# A minibinder against Chengkuizengella xanthine dehydrogenase

The starting design is a 67-residue minibinder that lays its second helix across loops and helices of xanthine dehydrogenase from Chengkuizengella, with its third helix contributing alongside.

Target: MMSDPIIGVLLAAGKSKRMGNNKLKLPLGEQTLGNITLKEAIKSSLDHLVVVTNKQDHLQWISPFLLSPLLRDKWTQQTCKSAIKGQAYSIKCGVKKAMQLQAKSIMILLADQPFISKDIINKLIERYLHNENAYFIAASFLNRIRPPILFSHQMFPILMQLEGDIGARYILGNEKWQEKGIIVPFEDPIPFLDVDTREDYEFAKNVWKSLKMTKC

Starting binder: MSKEDIDLLNWAAGFKADDEDDLEALIKIAVYKYVAKKYYKQGDYEKFEEYFKEFLKYLKKLKEKKQ

Predicted complex (target, then binder):
Amino acid sequence: MMSDPIIGVLLAAGKSKRMGNNKLKLPLGEQTLGNITLKEAIKSSLDHLVVVTNKQDHLQWISPFLLSPLLRDKWTQQTCKSAIKGQAYSIKCGVKKAMQLQAKSIMILLADQPFISKDIINKLIERYLHNENAYFIAASFLNRIRPPILFSHQMFPILMQLEGDIGARYILGNEKWQEKGIIVPFEDPIPFLDVDTREDYEFAKNVWKSLKMTKC
Amino acid sequence: MSKEDIDLLNWAAGFKADDEDDLEALIKIAVYKYVAKKYYKQGDYEKFEEYFKEFLKYLKKLKEKKQ
């Protein structure tokens, strides 16, 4: 790893309704739900990805291409036994691994946001590179912070103190931190659609169809 | 559009999210509207009506939750 890397932390250990660990395996277009996000993150300007999974995840949702020797060095699986206790513990597992990889900053990404693009990831990275004193660079939609969120290393101790079933944006609800970073607003709702239920998945399939019509 | 649909849209214009559940609902509502608009521009009026009805349905659901 080069010094001062920006490492993505892809949260793929979330609890899910009985399509659970397997929701990331659900087909979406020619890929799986989880593989779409992972592939977009690998194609981005992130230097490396830490993929945080449940301890029993055998990575069946990841395509053989991303498992190949050509791309396997772009990402690391971090199993997280404590992820069952809530998202905060998945975040801490990922941050700890990123610190071992000497990360200068991390970007929190959710594996169940299949419409996140490398362009959104890169826009946040570019803003950080022009503002390296910032403690965070966060995406927002409708004036609310949403993943992806980039945190500089100054925030790592705070991230390591998270507890419960809460996400990284919870820290940024504290006004102490809001003035120390940059919020990047987005107007397109599609990237911020997450998939938690079967109804969400059926909707995501319909959205995927509509996006294919744009290329015609 | 019915008078009730127009009243619903006027309510929505002034609505502000209170919490993350509101935001998650608004994201889905906004996606339904976006997709309906794309089908309308493409001349697929059957799909436009389908998605526009879903847009109104979920918006009404949000309004009822917040009252």

In the middle, binder I27 and V31 rest on a hydrophobic patch formed by target F141, P189, I190, F192 and F203. Throughout, residues numbered above 100 belong to the target and the rest to the binder. All structures and binding effects are computed estimates that experiments would need to confirm. Each candidate is made from the best design so far, its parent.

## The loop and the central helix

Under A17V, predicted binding is essentially unaffected. This loop position trades a backbone hydrogen bond to target R144 for packing against the same residue, apparently an even exchange. The parent keeps A17.

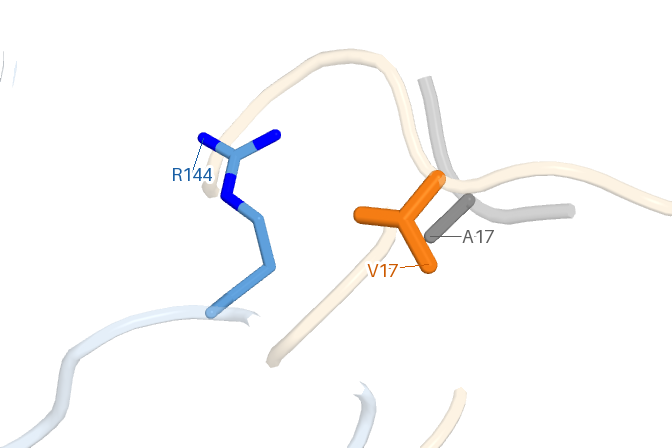
A17V beside target R144, with the old side chain gray, the new one orange and target residues blue. Throughout, dashed lines are the polar contacts of just the one model drawn; a bond that most other predictions lack is treated as absent in the text.

If we introduce K28I and V31D, we see far looser predicted binding, and both are dropped. In the parent, K28 pairs with target D200 and V31 sits against P189, I190 and F203. The candidate cannot be placed reliably, so its contacts are unknown. Losing a salt bridge and burying a carboxylate could both be costly.

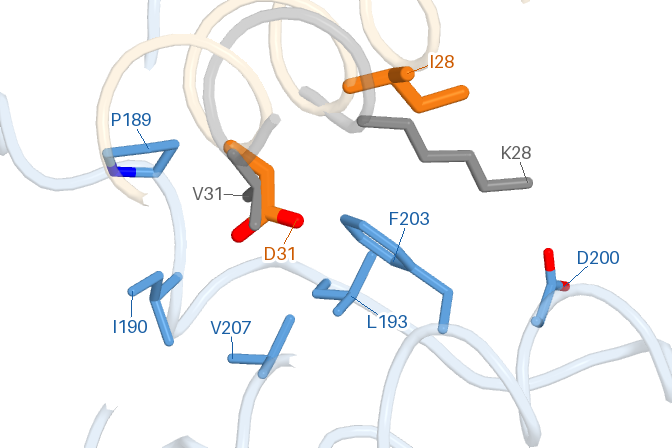
K28I and V31D laid onto the parent's pose, with target P189, I190, L193, D200, F203 and V207.

If L23M is introduced into helix 2, binding is predicted to improve. Leucine contacts target L142, R144 and R146, whereas methionine contacts F141, L142 and R144. Reaching the aromatic ring with a longer, flexible side chain plausibly outweighs the accompanying loss of A17's hydrogen bond. L23M is carried forward.

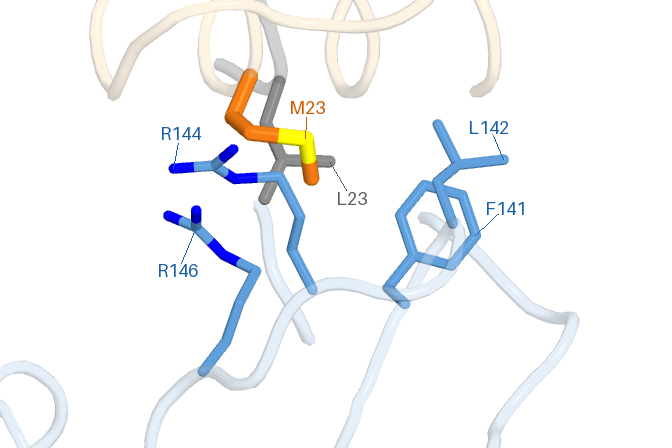
L23M among target F141, L142, R144 and R146.

Following D18E and E24K, the target should be bound better than by the parent, according to the prediction, and both are kept. Loop position 18 only grazes R144 either way. On helix 2, E24 sits near the like charges of D194 and D196, while K24 forms a salt bridge with D196. Turning repulsion into attraction is a reasonable explanation, though neither mutation is tested alone.

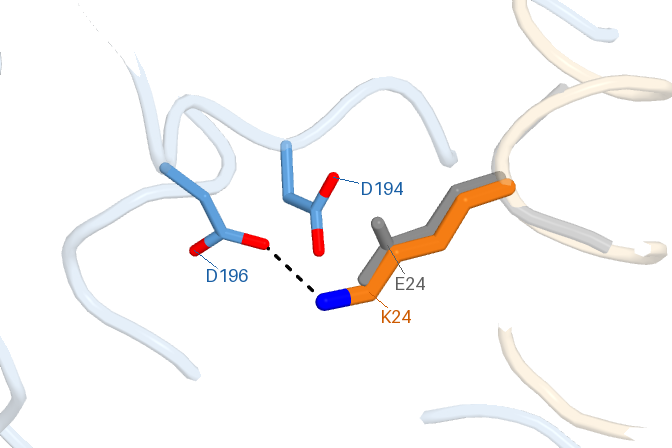
E24K facing target D194 and D196.

The way I see it, I27L is a predicted loss for binding. Isoleucine touches target F141, R146, F192 and L193, while leucine reaches only F141 and P189. Nearby, binder V31 exchanges V207 for L193. The two isomers are similarly hydrophobic, so shape seems to matter here. I27 stays.

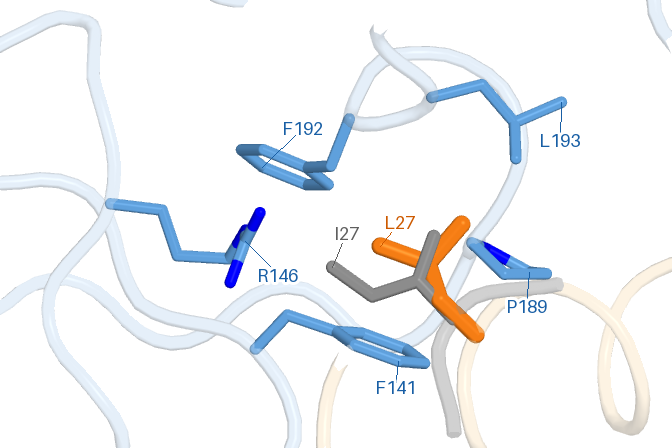
I27L with target F141, R146, P189, F192 and L193.

## The flank and far end of helix 2

If the binder is given L26A, it is expected to bind much as before. Leucine leans on target L142 and alanine scarcely reaches it, which suggests that this contact contributes little. The parent retains L26.

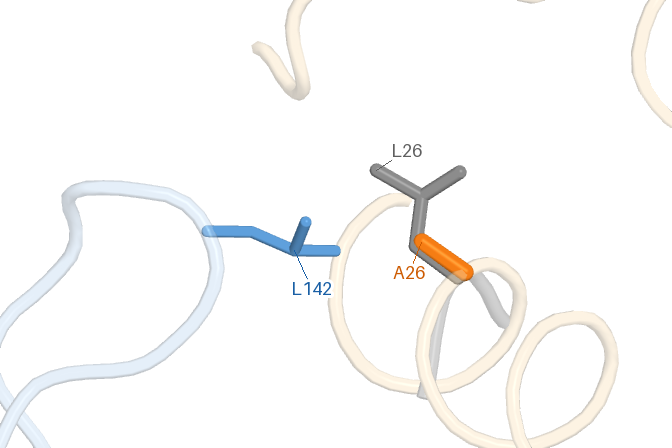
L26A next to target L142.

Under E18N and Y34S, modelled binding is about the same, and neither is adopted. Position 18 remains at the fringe of R144. Serine gives up most of the tyrosine's packing on D188, P189 and I190, and the contacts do not explain why that costs so little.

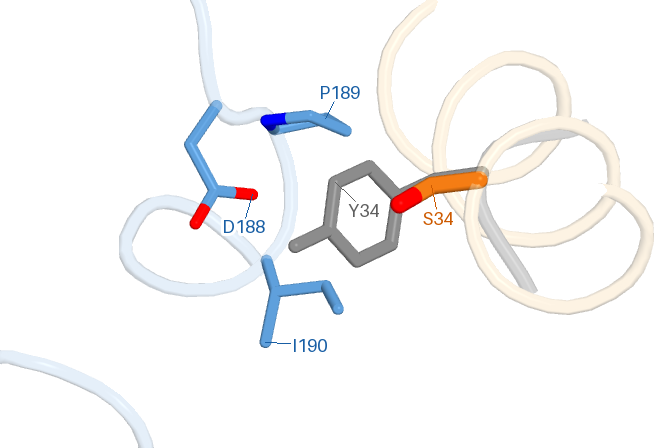
Y34S with target D188, P189 and I190.

If we introduce K38L, we see tighter predicted binding, and this becomes the parent. K38 touches the target in the starting design but has no stable contact by this stage. Leucine settles against T214, and binder Y39 gains a hydrogen bond to S210, although I27 loses L193. A nonpolar side chain may seat this end of the helix better.

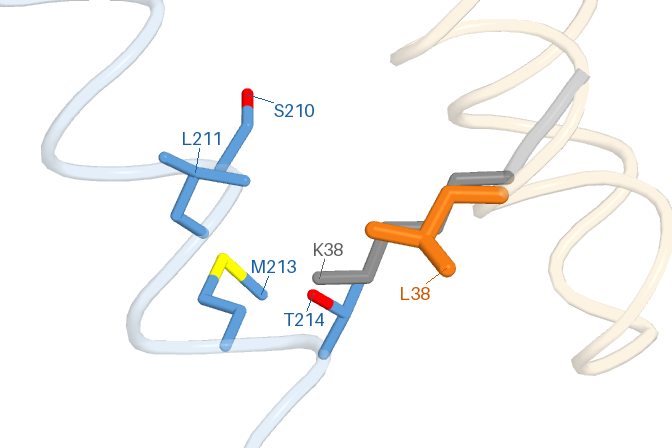
K38L near target S210, L211, M213 and T214.

## The hydrophobic center and the arginine-rich edge

If I27M and V31M are introduced, binding is predicted to weaken sharply, so the parent stands. M27 keeps the isoleucine's partners, and M31 swaps V207 for L193. Around them, M23 loses F141, K24 loses a salt bridge it has acquired with D194, and E20 switches from R146 to R144, while Q42 gains a hydrogen bond to the S210 backbone. The longer side chains may crowd the center and displace their neighbors.

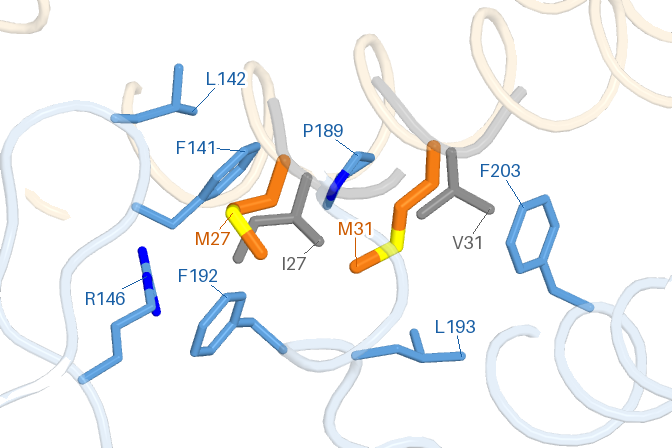
I27M and V31M with target F141, L142, R146, P189, F192, L193 and F203.

Following A17N and E20K, computed binding is worse than the parent's, and neither is kept. N17 makes a backbone hydrogen bond to R144, but K20 forfeits the glutamate's salt bridges with R146 and R169. The binder shifts, with K24 replacing K28 as the partner of D200. A positive charge probably suits this cluster of arginines poorly.

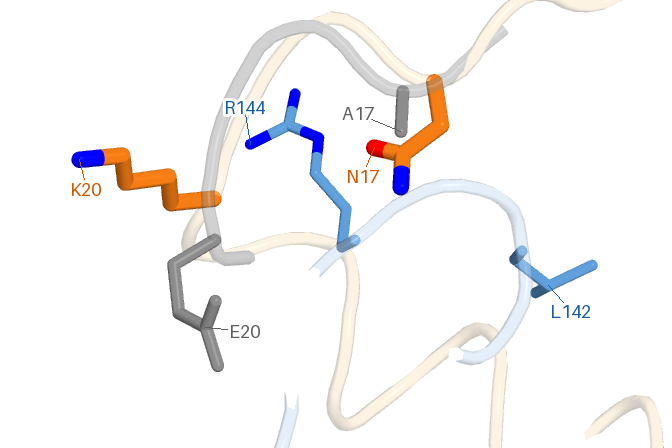
A17N and E20K with target L142 and R144, the parent laid onto the new pose.

As I read the prediction, A17D with Y34A is a loss for binding, and the pair is set aside. D17 makes a backbone hydrogen bond to R144, while A34 retains only P189 of the tyrosine's partners. Elsewhere, V35 gains V207, but L26 loses L142 and Y39 loses T214. Since the candidate with serine at 34 holds steady, I would not blame the missing ring alone.

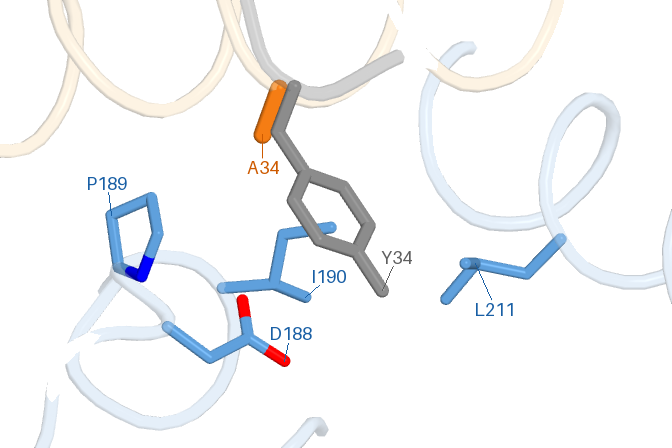
Y34A with target D188, P189, I190 and L211.

## The target's C-terminal helix and acidic patch

If the binder is given Y39F and Y51W, it is expected to bind better, and both are carried forward. F39 loses the hydrogen bond to S210 but still lies against S210 and T214. On helix 3, Y51 contacts only N206, whereas W51 spreads over F203, N206, V207 and S210 and hydrogen-bonds to S210. The broader ring plausibly helps, though the two mutations are not separated.

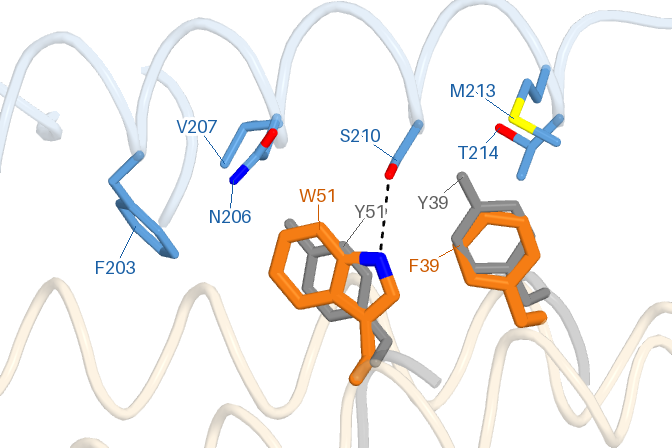
Y39F and Y51W against target F203, N206, V207, S210, M213 and T214.

Under K28Y and L38K, predicted binding is worse, and both are discarded. The binder docks differently: position 28 leaves D200 and F203 for D188, P189 and I190, while position 38 leaves T214 to pair with D200. The parent's K28 and L38 may therefore help hold the helix in register.

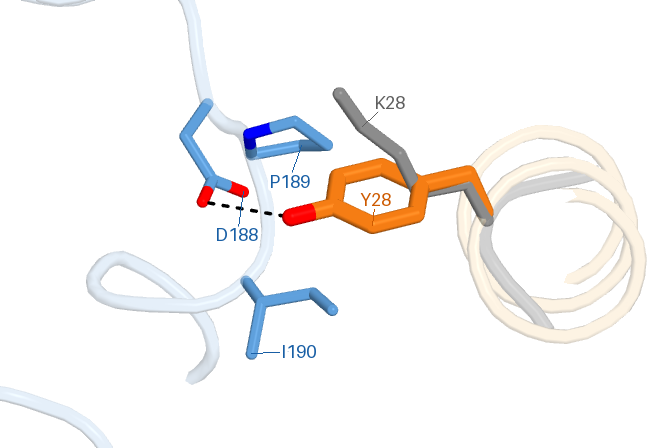
K28Y with target D188, P189 and I190, the parent laid onto the new pose.

If we introduce K24H and I27E, we see looser modelled binding, so the parent is unchanged. H24 hydrogen-bonds to D200 in place of the lysine's salt bridges with D194 and D196. E27 pairs with R146, but loses F192 and L193 and brings its charge close to D194. The new salt bridge apparently cannot repay those costs.

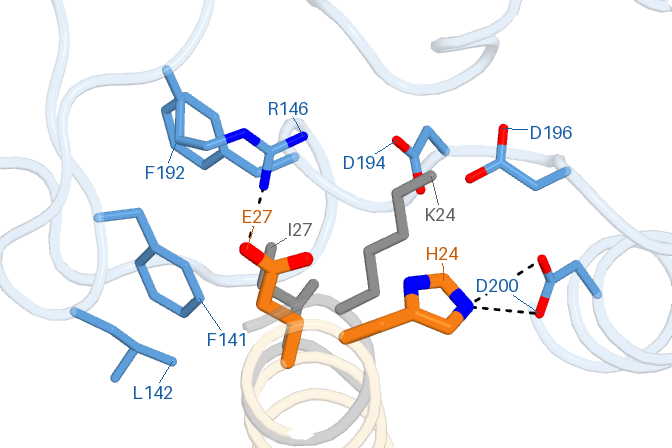
K24H and I27E with target F141, L142, R146, F192, D194, D196 and D200.

## The target loops around R144 and D188

If M23L and Y34M are introduced, binding is predicted to weaken, and neither is retained. M34 keeps the tyrosine's partners, but L23 loses F141 and L142, and I27 loses R146. This agrees with the earlier preference for methionine at 23, without ruling out a cost from Y34M.

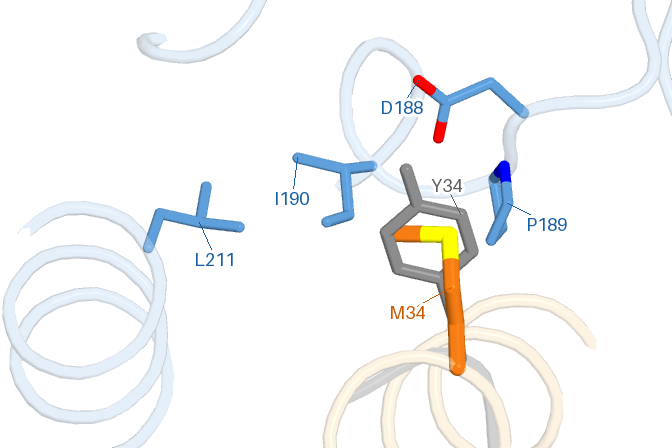
Y34M with target D188, P189, I190 and L211.

Following D19N and Y34K, the target is predicted to be bound about as well as by the parent, which stays. Loop position 19 has no lasting contact in either form. K34 preserves the packing on D188, P189 and I190 and adds a salt bridge with D188, perhaps too exposed to water to add much.

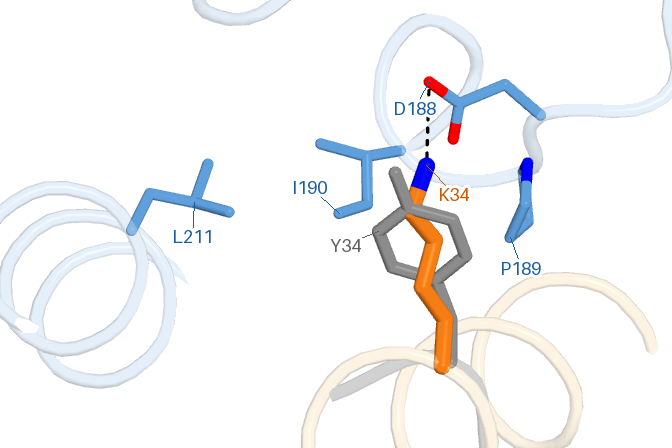
Y34K with target D188, P189, I190 and L211.

The way I see it, A17P is a non-event for predicted binding, and it is not adopted. The backbone hydrogen bond to R144, present again in this parent, disappears, as does M23's contact with R146. As with valine, that hydrogen bond looks dispensable.

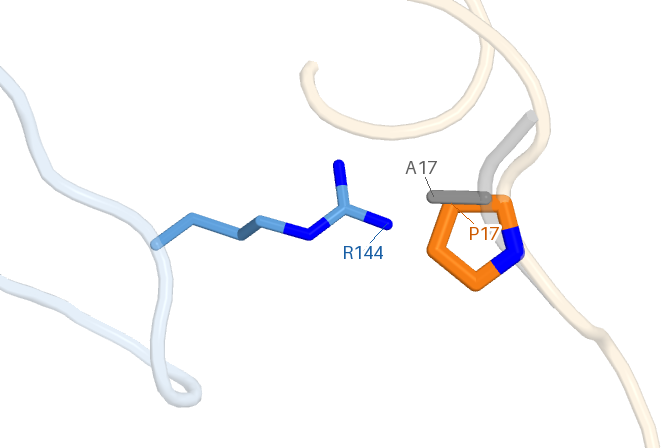
A17P beside target R144.

## The whole interface

The best design carries D18E, L23M, E24K, K38L, Y39F and Y51W. It is predicted to bind far better than the start, with a confidently modelled interface.

Final binder: MSKEDIDLLNWAAGFKAEDEDDMKALIKIAVYKYVAKLFYKQGDYEKFEEWFKEFLKYLKKLKEKKQ

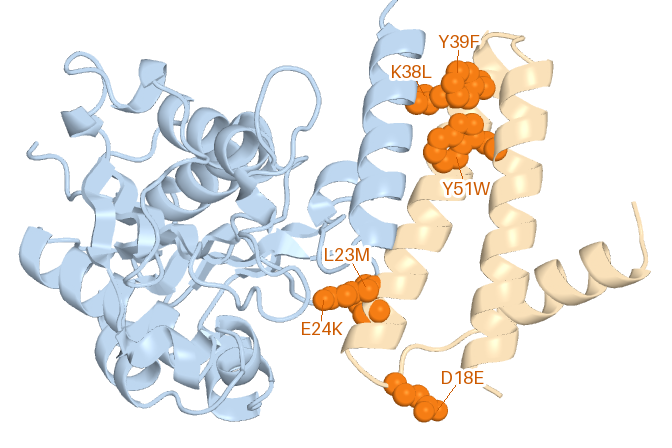
The final complex, with the target pale blue, the binder pale orange and side chains that differ from the start as orange spheres.

The predictions favor compact, beta-branched I27 and V31 on the target's hydrophobic patch, with M23 reaching F141. Around that center they favor complementary charges: E20 facing R146 and R169, K24 facing D194 and D196, and K28 facing D200. Along the target's C-terminal helix they favor nonpolar and aromatic side chains, namely L38, F39 and W51. Several of these preferences rest on paired mutations, while those at 23, 27 and 38 are tested alone.

Positions 17, 18, 19, 26 and 34 look more tolerant, though not in every combination. The changes to avoid, going by the predictions, are leucine at 27, longer or acidic side chains in the center, and removing or reversing the charges at 20, 24 and 28.